Scientist: Our antibody Fv covers a patch of short helices and loops on PCP from Streptomyces, where leucines and glycines lie among a few acidic residues.

The target is: MDTSTSTGDQELRAQVRDAVAQLLGTAPGEIPDDANLILLGLGSLEVMRLSSRWRRGGFPVDFDSLLSDPTVTGFSRALAEAKARSETTGGAA

The starting design is: VH: EVQLVQSGAEVKKPGESLRISCKGSGYNFNYHFIEWVRQMPGKGLEWMGDINIYSGETTYSPSFQGHVTISADKSISTAYLQWSSLKASDTAMYYCARGMKGRRWIFAYWGQGTLVTVSS VL: DIVMTQTPLSLPVTPGEPASISCKSSQSLYFKYVNVNFVTWYLQKPGQSPQLLIYWASNRFSGVPDRFSGSGSGTDFTLKISRVEAEDVGVYYCQNILTPPFTFGQGTKLEIK

Predicted complex (target, then binder):
């Protein structure tokens, strides 16, 4: 099933923002979309927890892809791309 | 002005319980971590662990895991450090700290310390 | 655990002279994804709580005089005071802030001789 949508991308961004805010212990609205989350205090353990949570939720992201652009925007893109790959791979299986 | 105000000095005997406190003001307490740091007499600083006030999740240094409990009460902007059974080796100064806004691991704000003396 | 080793442990200095404190970590504190060395420096003046001086190896915290500077990368870090003043007396600590446990160095006691 092909699930490309801008609405779906906005839902992913909200999910990312909420998850990161909880881990950082800050309000979601205080995290700029392009701020580097590692510099804000999101450690490698937290990123591993996020990747595991998202994989269980059907988004097969990996640790290195999240760290390549560790921002709300970057994580959201990684989730959207992972979901798209999963649906393409699942179709090919 | 961000302030962390700790409870007063304590004199205890081995085997007694104790809870010390750290009250935050001048910021939204619920959206920060509180860190705990031990300093034994004449010694350096030791990170003990922290608490994410929003979620209640704690992380402990392996040296302190199982020996202390970190907790908080959001309704009164207060974090706690607690022992169920004190030892003489728990005699130390205990500091709470908070990170810089947006850089939580950079401890910019410190409480005044709570001296805990455990002696028979 | 990352071990932070400071040298010297005691540093007597003549007022007006420079001082240099070394901090070595047992593992690299450089995180390539953000190009940052995750080490922080604190000063604890006699009878006071620690105070933040330098973060991310070289960034001065607000209000810290520019005679304080930090440098280094990977496993080797240095705090320098270009001209020591009487108010600089105390114990200086480096800290690993890359991964928990966020261990401190043993401290360097700076004294006026």
């Amino acid at each position: 099933m092909d699930t490309s949508t801008s609405t779906g991308d906005q839902e992913l961004r909200a999910q990312v923002r909420d998850a990161v805010a909880q881990l950082l212990g800050t309000a979601p609205g205080e995290i700029p979309d392009d701020a580097n989350l590692i510099l804000l205090g999101l450690g490698s353990l937290e990123v591993m927890r996020l990747s595991s949570r998202w994989r269980r939720g059907g988004f097969p992201v990996d640790f290195d892809s999240l760290l390549s652009d560790p921002t709300v925007t970057g994580f959201s893109r990684a989730l959207a791309e992972a979901k798209a790959r999963s649906e393409t791979t699942g179709g090919a299986a | 002005e961000v302030q962390l105000v700790q409870s007063g000095a304590e004199v205890k005997k081995p085997g007694e319980s104790l809870r010390i406190s750290c009250k935050g003001s001048g910021y939204n307490f619920n959206y920060h971590f509180i860190e705990w740091v031990r300093q034994m007499p004449g010694k350096g600083l030791e990170w003990m662990g922290d608490i994410n006030i929003y979620s209640g999740e704690t992380t402990y240094s392996p040296s302190f895991q199982g020996h202390v409990t970190i907790s908080a009460d959001k309704s009164i902007s207060t974090a706690y450090l607690q022992w169920s059974s004190l030892k003489a080796s728990d005699t130390a100064m205990y500091y709470c700290a908070r990170g810089m806004k947006g850089r939580r691991w950079i401890f910019a704000y410190w409480g005044q310390g709570t001296l805990v003396t455990v002696s028979s | 655990d990352i071990v932070m080793t400071q040298t010297p442990l005691s540093l007597p200095v003549t007022p007006g002279e420079p001082a240099s404190i070394s901090c070595k970590s047992s593992q690299s504190l450089y995180f390539k994804y953000v190009n940052v060395n995750f080490v922080t420096w604190y000063l604890q003046k006699p009878g006071q709580s620690p105070q933040l001086l330098i973060y991310w190896a070289s960034n001065r915290f607000s209000g810290v005089p520019d005679r304080f500077s930090g440098s280094g990368s990977g496993t080797d870090f240095t705090l320098k005071i270009s001209r020591v003043e009487a108010e600089d007396v105390g114990v200086y600590y480096c800290q690993n802030i890359l991964t928990p446990p966020f261990t401190f160095g043993q401290g360097t006691k700076l004294e006026i001789k």

Colleague: The structures and binding outcomes we discuss all come from computational prediction, not measurement. H: and L: mark heavy- and light-chain residues, numbered sequentially along each chain, and unprefixed residues belong to the target. Each variant is compared with the parent sequence, the best design so far.

Scientist: What does H:Arg103→Gln do in CDR-H3?

Colleague: Predicted binding is about the same, so the parent sequence stays. Either side chain only grazes Leu39 and Leu40, suggesting that the charge matters little here. H:Trp105 gains contact with Gly43, without evident benefit.

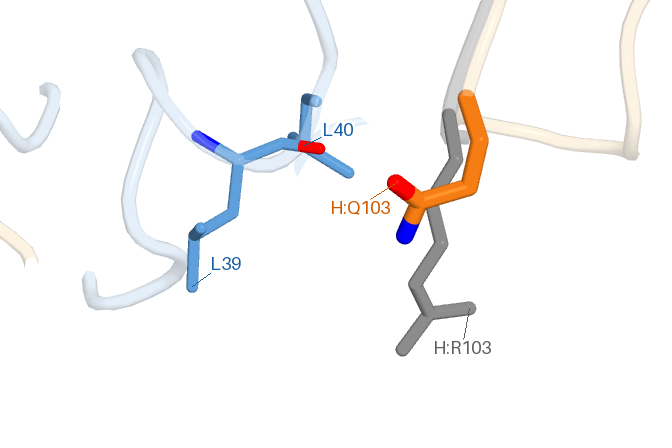
H:Arg103→Gln beside Leu39 and Leu40, with the old side chain gray, the new one orange and target residues blue. The close-ups each come from a single predicted structure, whose polar contacts are dashed; the description keeps to bonds found in a majority of the models.

Scientist: And H:Arg103→Ile + L:Tyr33→Gly?

Colleague: That pair is expected to reduce affinity. In CDR-L1, L:Tyr33 hydrogen-bonds to Asp64 and rests against Leu67. Glycine has no side chain for either job, a plausible cost, but the variant cannot be placed reliably and neither change is isolated.

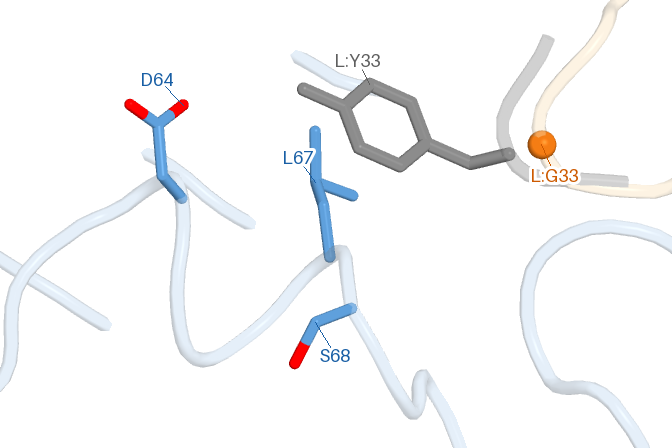
L:Tyr33→Gly with Asp64, Leu67 and Ser68.

Scientist: What about H:Asn52→Leu in CDR-H2?

Colleague: Predicted binding is far weaker. The asparagine hydrogen-bonds to the backbone of Gln22. Leucine is similar in size but lacks the amide, which may explain why no dependable binding arrangement emerges.

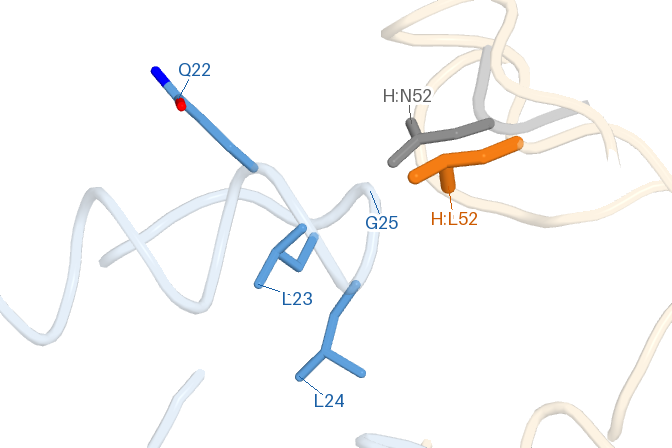
H:Asn52→Leu beside the stretch from Gln22 to Gly25.

Scientist: How does H:Arg104→Asn + L:Phe38→Tyr fare?

Colleague: It comes out far behind in the prediction. H:Arg104, in CDR-H3, hydrogen-bonds to the backbones of Leu23 and Gly41 and forms a salt bridge with Glu46, while L:Phe38, in CDR-L1, brushes Ile38. Asparagine lacks arginine's reach and charge, but the new geometry is uncertain and either change could be responsible.

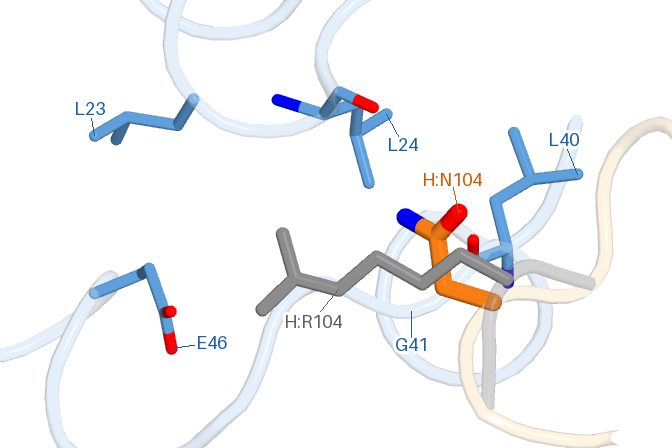
H:Arg104→Asn, overlaid on the parent sequence's pose, with Leu23, Gly41 and Glu46.

Scientist: What happens with H:Phe33→Leu in CDR-H1?

Colleague: The predicted effect is positive, and this becomes the parent sequence. Phenylalanine skims Leu23, Leu24 and Gly25, and leucine skims only Leu24 and Gly25. However, H:Arg104 now packs against Leu24, so removing the ring may let that arginine settle closer.

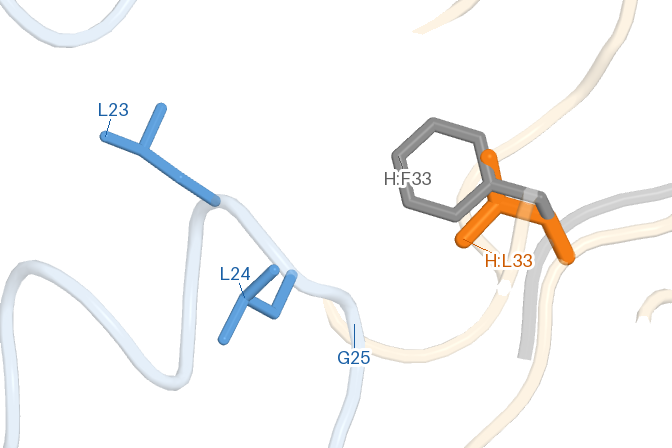
H:Phe33→Leu near Leu23, Leu24 and Gly25.

Scientist: And H:Asn52→Tyr?

Colleague: It is expected to reduce affinity sharply. In this parent sequence, the asparagine bonds to the backbones of Gln22 and Leu23. The variant has no trustworthy placement, perhaps because a bulky ring cannot fit where a compact amide meets the main chain.

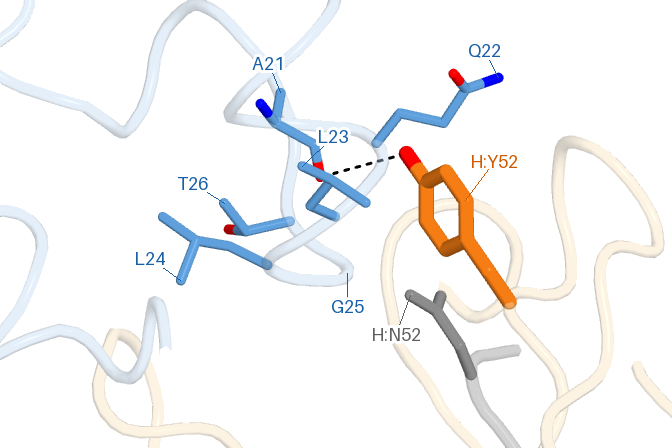
H:Asn52→Tyr alongside Ala21 through Thr26.

Scientist: In CDR-L1, what does L:Val34→Leu give?

Colleague: Much weaker predicted binding. Valine nestles against Ile38 and Leu39, whereas the leucine's contacts are unresolved. Both are hydrophobic, so the patch probably selects for valine's shorter shape.

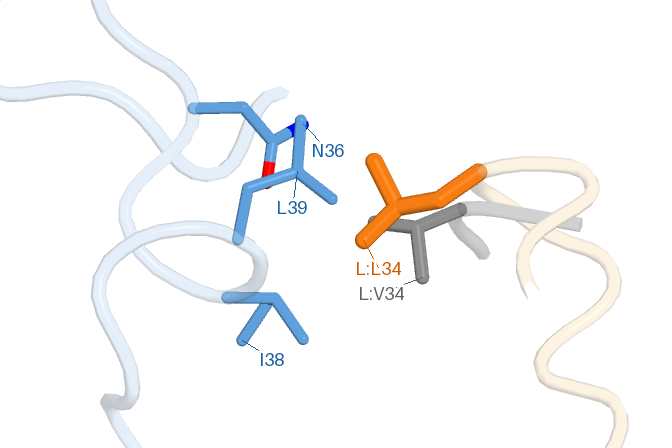
L:Val34→Leu with Asn36, Ile38 and Leu39.

Scientist: What about L:Phe38→Tyr alone?

Colleague: The predicted effect is strongly negative. Phenylalanine's faint contact with Ile38 does not explain that, and the variant yields no reliable structure. The added hydroxyl may disturb local packing. This also means the earlier paired result cannot be pinned on H:Arg104→Asn.

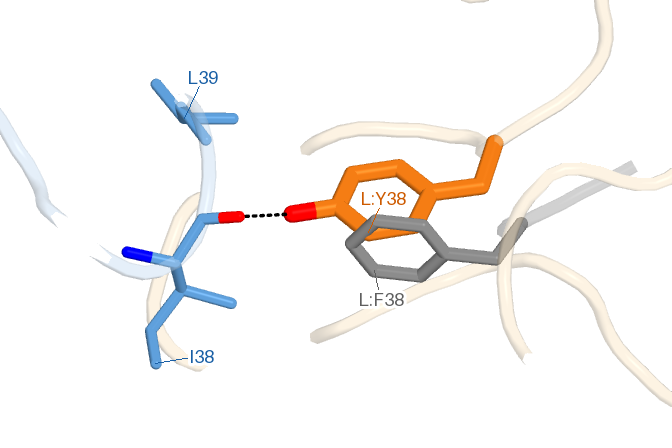
L:Phe38→Tyr near Ile38 and Leu39.

Scientist: How does H:Arg104→Tyr compare?

Colleague: It falls far behind in the prediction. Arginine combines backbone hydrogen bonds, packing against Leu24 and Gly41, and the Glu46 salt bridge. A rigid, neutral ring presumably cannot reproduce that combination, though where it would sit is unclear.

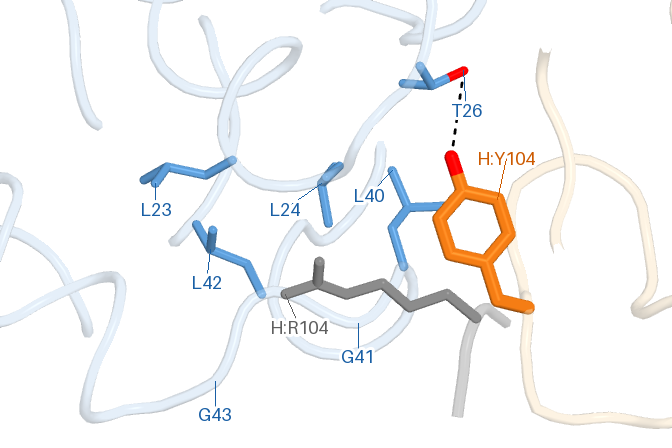
H:Arg104→Tyr among Leu23, Leu24, Thr26 and Leu40 through Gly43.

Scientist: What follows from reversing a CDR-H2 charge with H:Glu57→Arg?

Colleague: Expected affinity hardly moves, and the change is not kept. Glutamate forms a salt bridge with Arg49, while the new arginine finds no lasting partner. That bridge seems to contribute little, as is common when water competes for the charges.

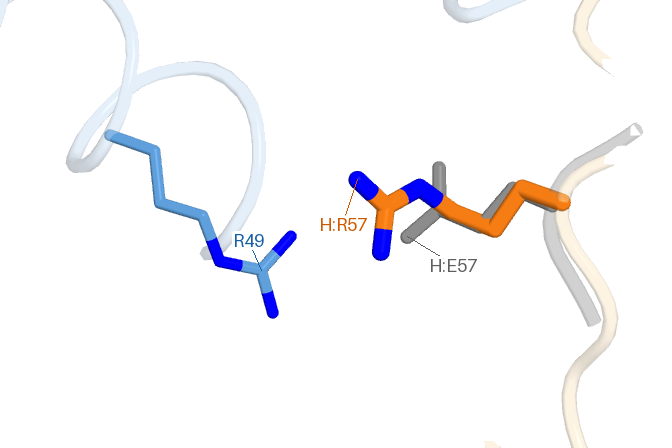
H:Glu57→Arg with the target's Arg49.

Scientist: And H:Gly102→Arg in CDR-H3?

Colleague: This is expected to enhance affinity and is carried forward. Glycine scarcely reaches Leu39 and Leu40. Arginine lies against Pro32 and Leu40, hydrogen-bonds to the backbone of Glu30 and pairs with its carboxylate. A long stem with a charged tip appears to suit this hydrophobic patch with an acidic edge.

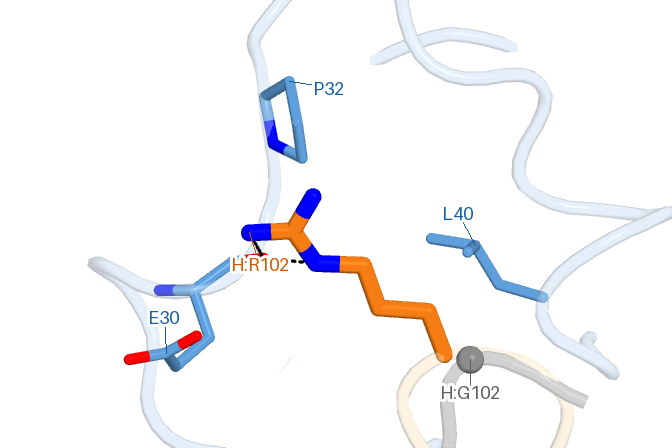
H:Gly102→Arg with Glu30, Pro32 and Leu40.

Scientist: What does H:Leu33→Lys do?

Colleague: Predicted binding is much weaker. Leucine makes only glancing contact with Leu24 and Gly25, and the lysine variant has no well-defined fit. Lost contacts explain little, but accommodating a charge may be costly in this parent sequence.

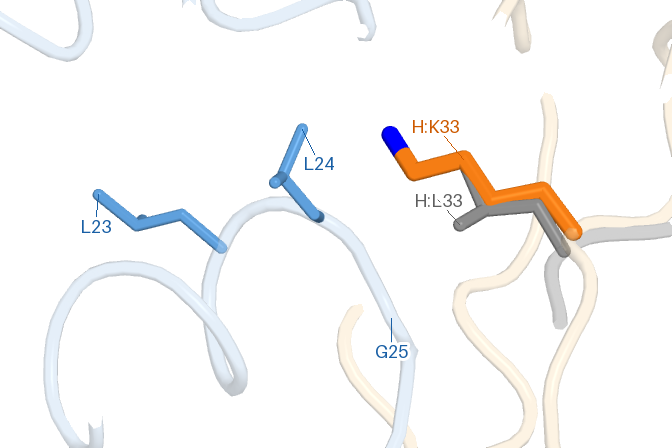
H:Leu33→Lys beside Leu23, Leu24 and Gly25.

Scientist: Nearby in CDR-H1, what about H:Tyr31→His?

Colleague: It comes out level in the prediction, so tyrosine stays. Tyrosine covers Thr26 and Ala27, the smaller histidine only Ala27. H:Tyr54 picks up Thr26, possibly compensating, while H:Arg102 loses its salt bridge with Glu30.

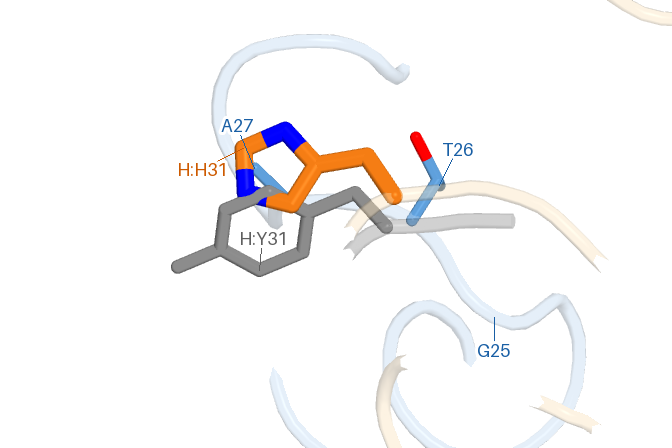
H:Tyr31→His with Gly25, Thr26 and Ala27.

Scientist: How does H:Ser55→Ala in CDR-H2 turn out?

Colleague: Predicted binding is stronger, and alanine joins the parent sequence. Serine hardly meets Gln22, whereas alanine packs against it. A methyl group may sit there more easily than a hydroxyl that must shed water.

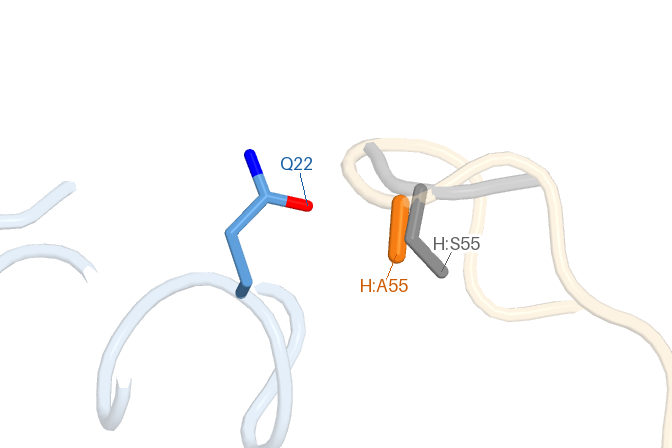
H:Ser55→Ala next to Gln22.

Scientist: And H:Ala55→Asn + H:Arg104→Phe?

Colleague: Together they have a large negative predicted effect. Asparagine puts a bigger, polar group where alanine meets Gln22. Phenylalanine cannot supply arginine's side-chain bonds to Leu23, Gly41 and Glu46. That echoes the tyrosine result at H:Arg104, but the complex is too uncertain to interpret and both changes may contribute.

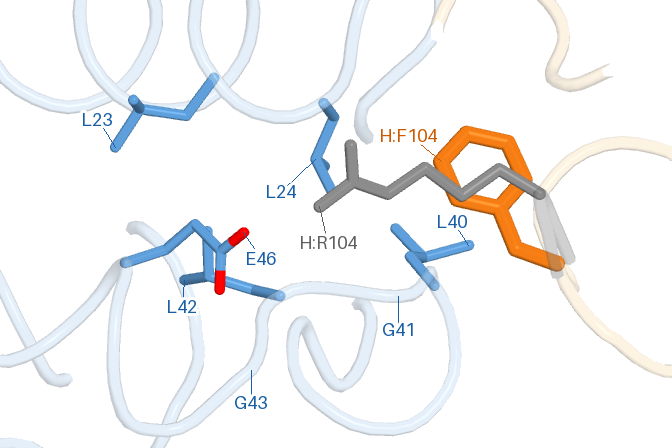
H:Arg104→Phe with Leu23, Leu24, Leu40 through Gly43, and Glu46.

Scientist: What about H:Leu33→Lys + H:Trp105→Arg?

Colleague: The pair comes out ahead in the prediction and becomes the parent sequence. Where leucine only grazes the target, H:Lys33 hydrogen-bonds to the backbone of Leu23. In CDR-H3, H:Arg105 keeps tryptophan's packing against Gly41 but bonds to the backbone of Ile38 instead of Gly41.

Elsewhere, H:Tyr31 gains a backbone hydrogen bond to Thr26 and contact with Glu30, and H:Tyr54 trades Ala21 for Thr26. H:Asn52 loses its bond to Leu23, and H:Arg102 its salt bridge. Since the lysine alone is strongly unfavorable, its effect appears to depend on its partner. No variant shows what H:Trp105→Arg does alone.

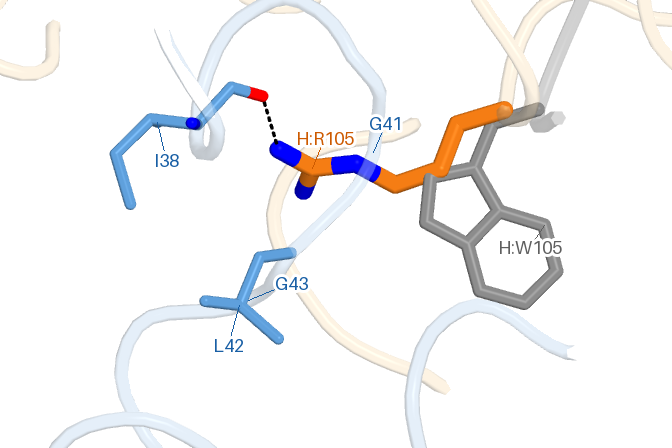
H:Trp105→Arg with Ile38, Gly41, Leu42 and Gly43.

Scientist: Which design is best overall?

Colleague: That one, with far stronger predicted binding than the start and a confidently modelled interface. It carries H:Phe33→Lys + H:Ser55→Ala + H:Gly102→Arg + H:Trp105→Arg.

Its sequence is: VH: EVQLVQSGAEVKKPGESLRISCKGSGYNFNYHKIEWVRQMPGKGLEWMGDINIYAGETTYSPSFQGHVTISADKSISTAYLQWSSLKASDTAMYYCARGMKRRRRIFAYWGQGTLVTVSS VL: DIVMTQTPLSLPVTPGEPASISCKSSQSLYFKYVNVNFVTWYLQKPGQSPQLLIYWASNRFSGVPDRFSGSGSGTDFTLKISRVEAEDVGVYYCQNILTPPFTFGQGTKLEIK

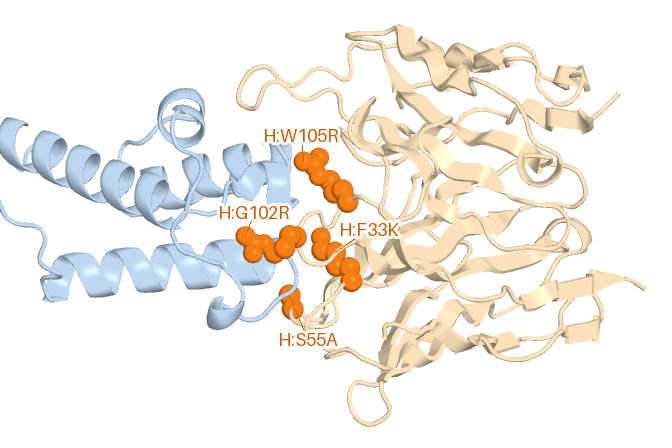
The final complex, with the target pale blue, the binder pale orange and side chains that differ from the start as orange spheres.

Scientist: So what does this target want from a binder?

Colleague: The predictions favor hydrogen-bond donors that reach its backbone: H:Asn52 at Gln22, and H:Lys33 together with H:Arg105 at Leu23 and Ile38. They favor keeping H:Arg104, although in the final model it packs against Thr26 and bonds backbone to backbone with Leu40, so the Glu46 salt bridge may not be what matters. H:Arg102 supplies a long side chain over Pro32 and Leu40, while H:Lys101 pairs with Glu30.

Around these, they favor close packing: small H:Ala55 against Gln22, aromatic H:Tyr31 and H:Tyr54 over Thr26 and Ala27, and hydrophobic L:Phe31, L:Val34 and L:Trp56 across Ile38 and Leu39. L:Tyr33 serves both Asp64 and Leu67.

They disfavor leucine or tyrosine replacing H:Asn52, aromatic rings replacing H:Arg104, and H:Lys33 without its partner change. Even conservative enlargements of L:Val34 and L:Phe38 are expected to reduce affinity sharply.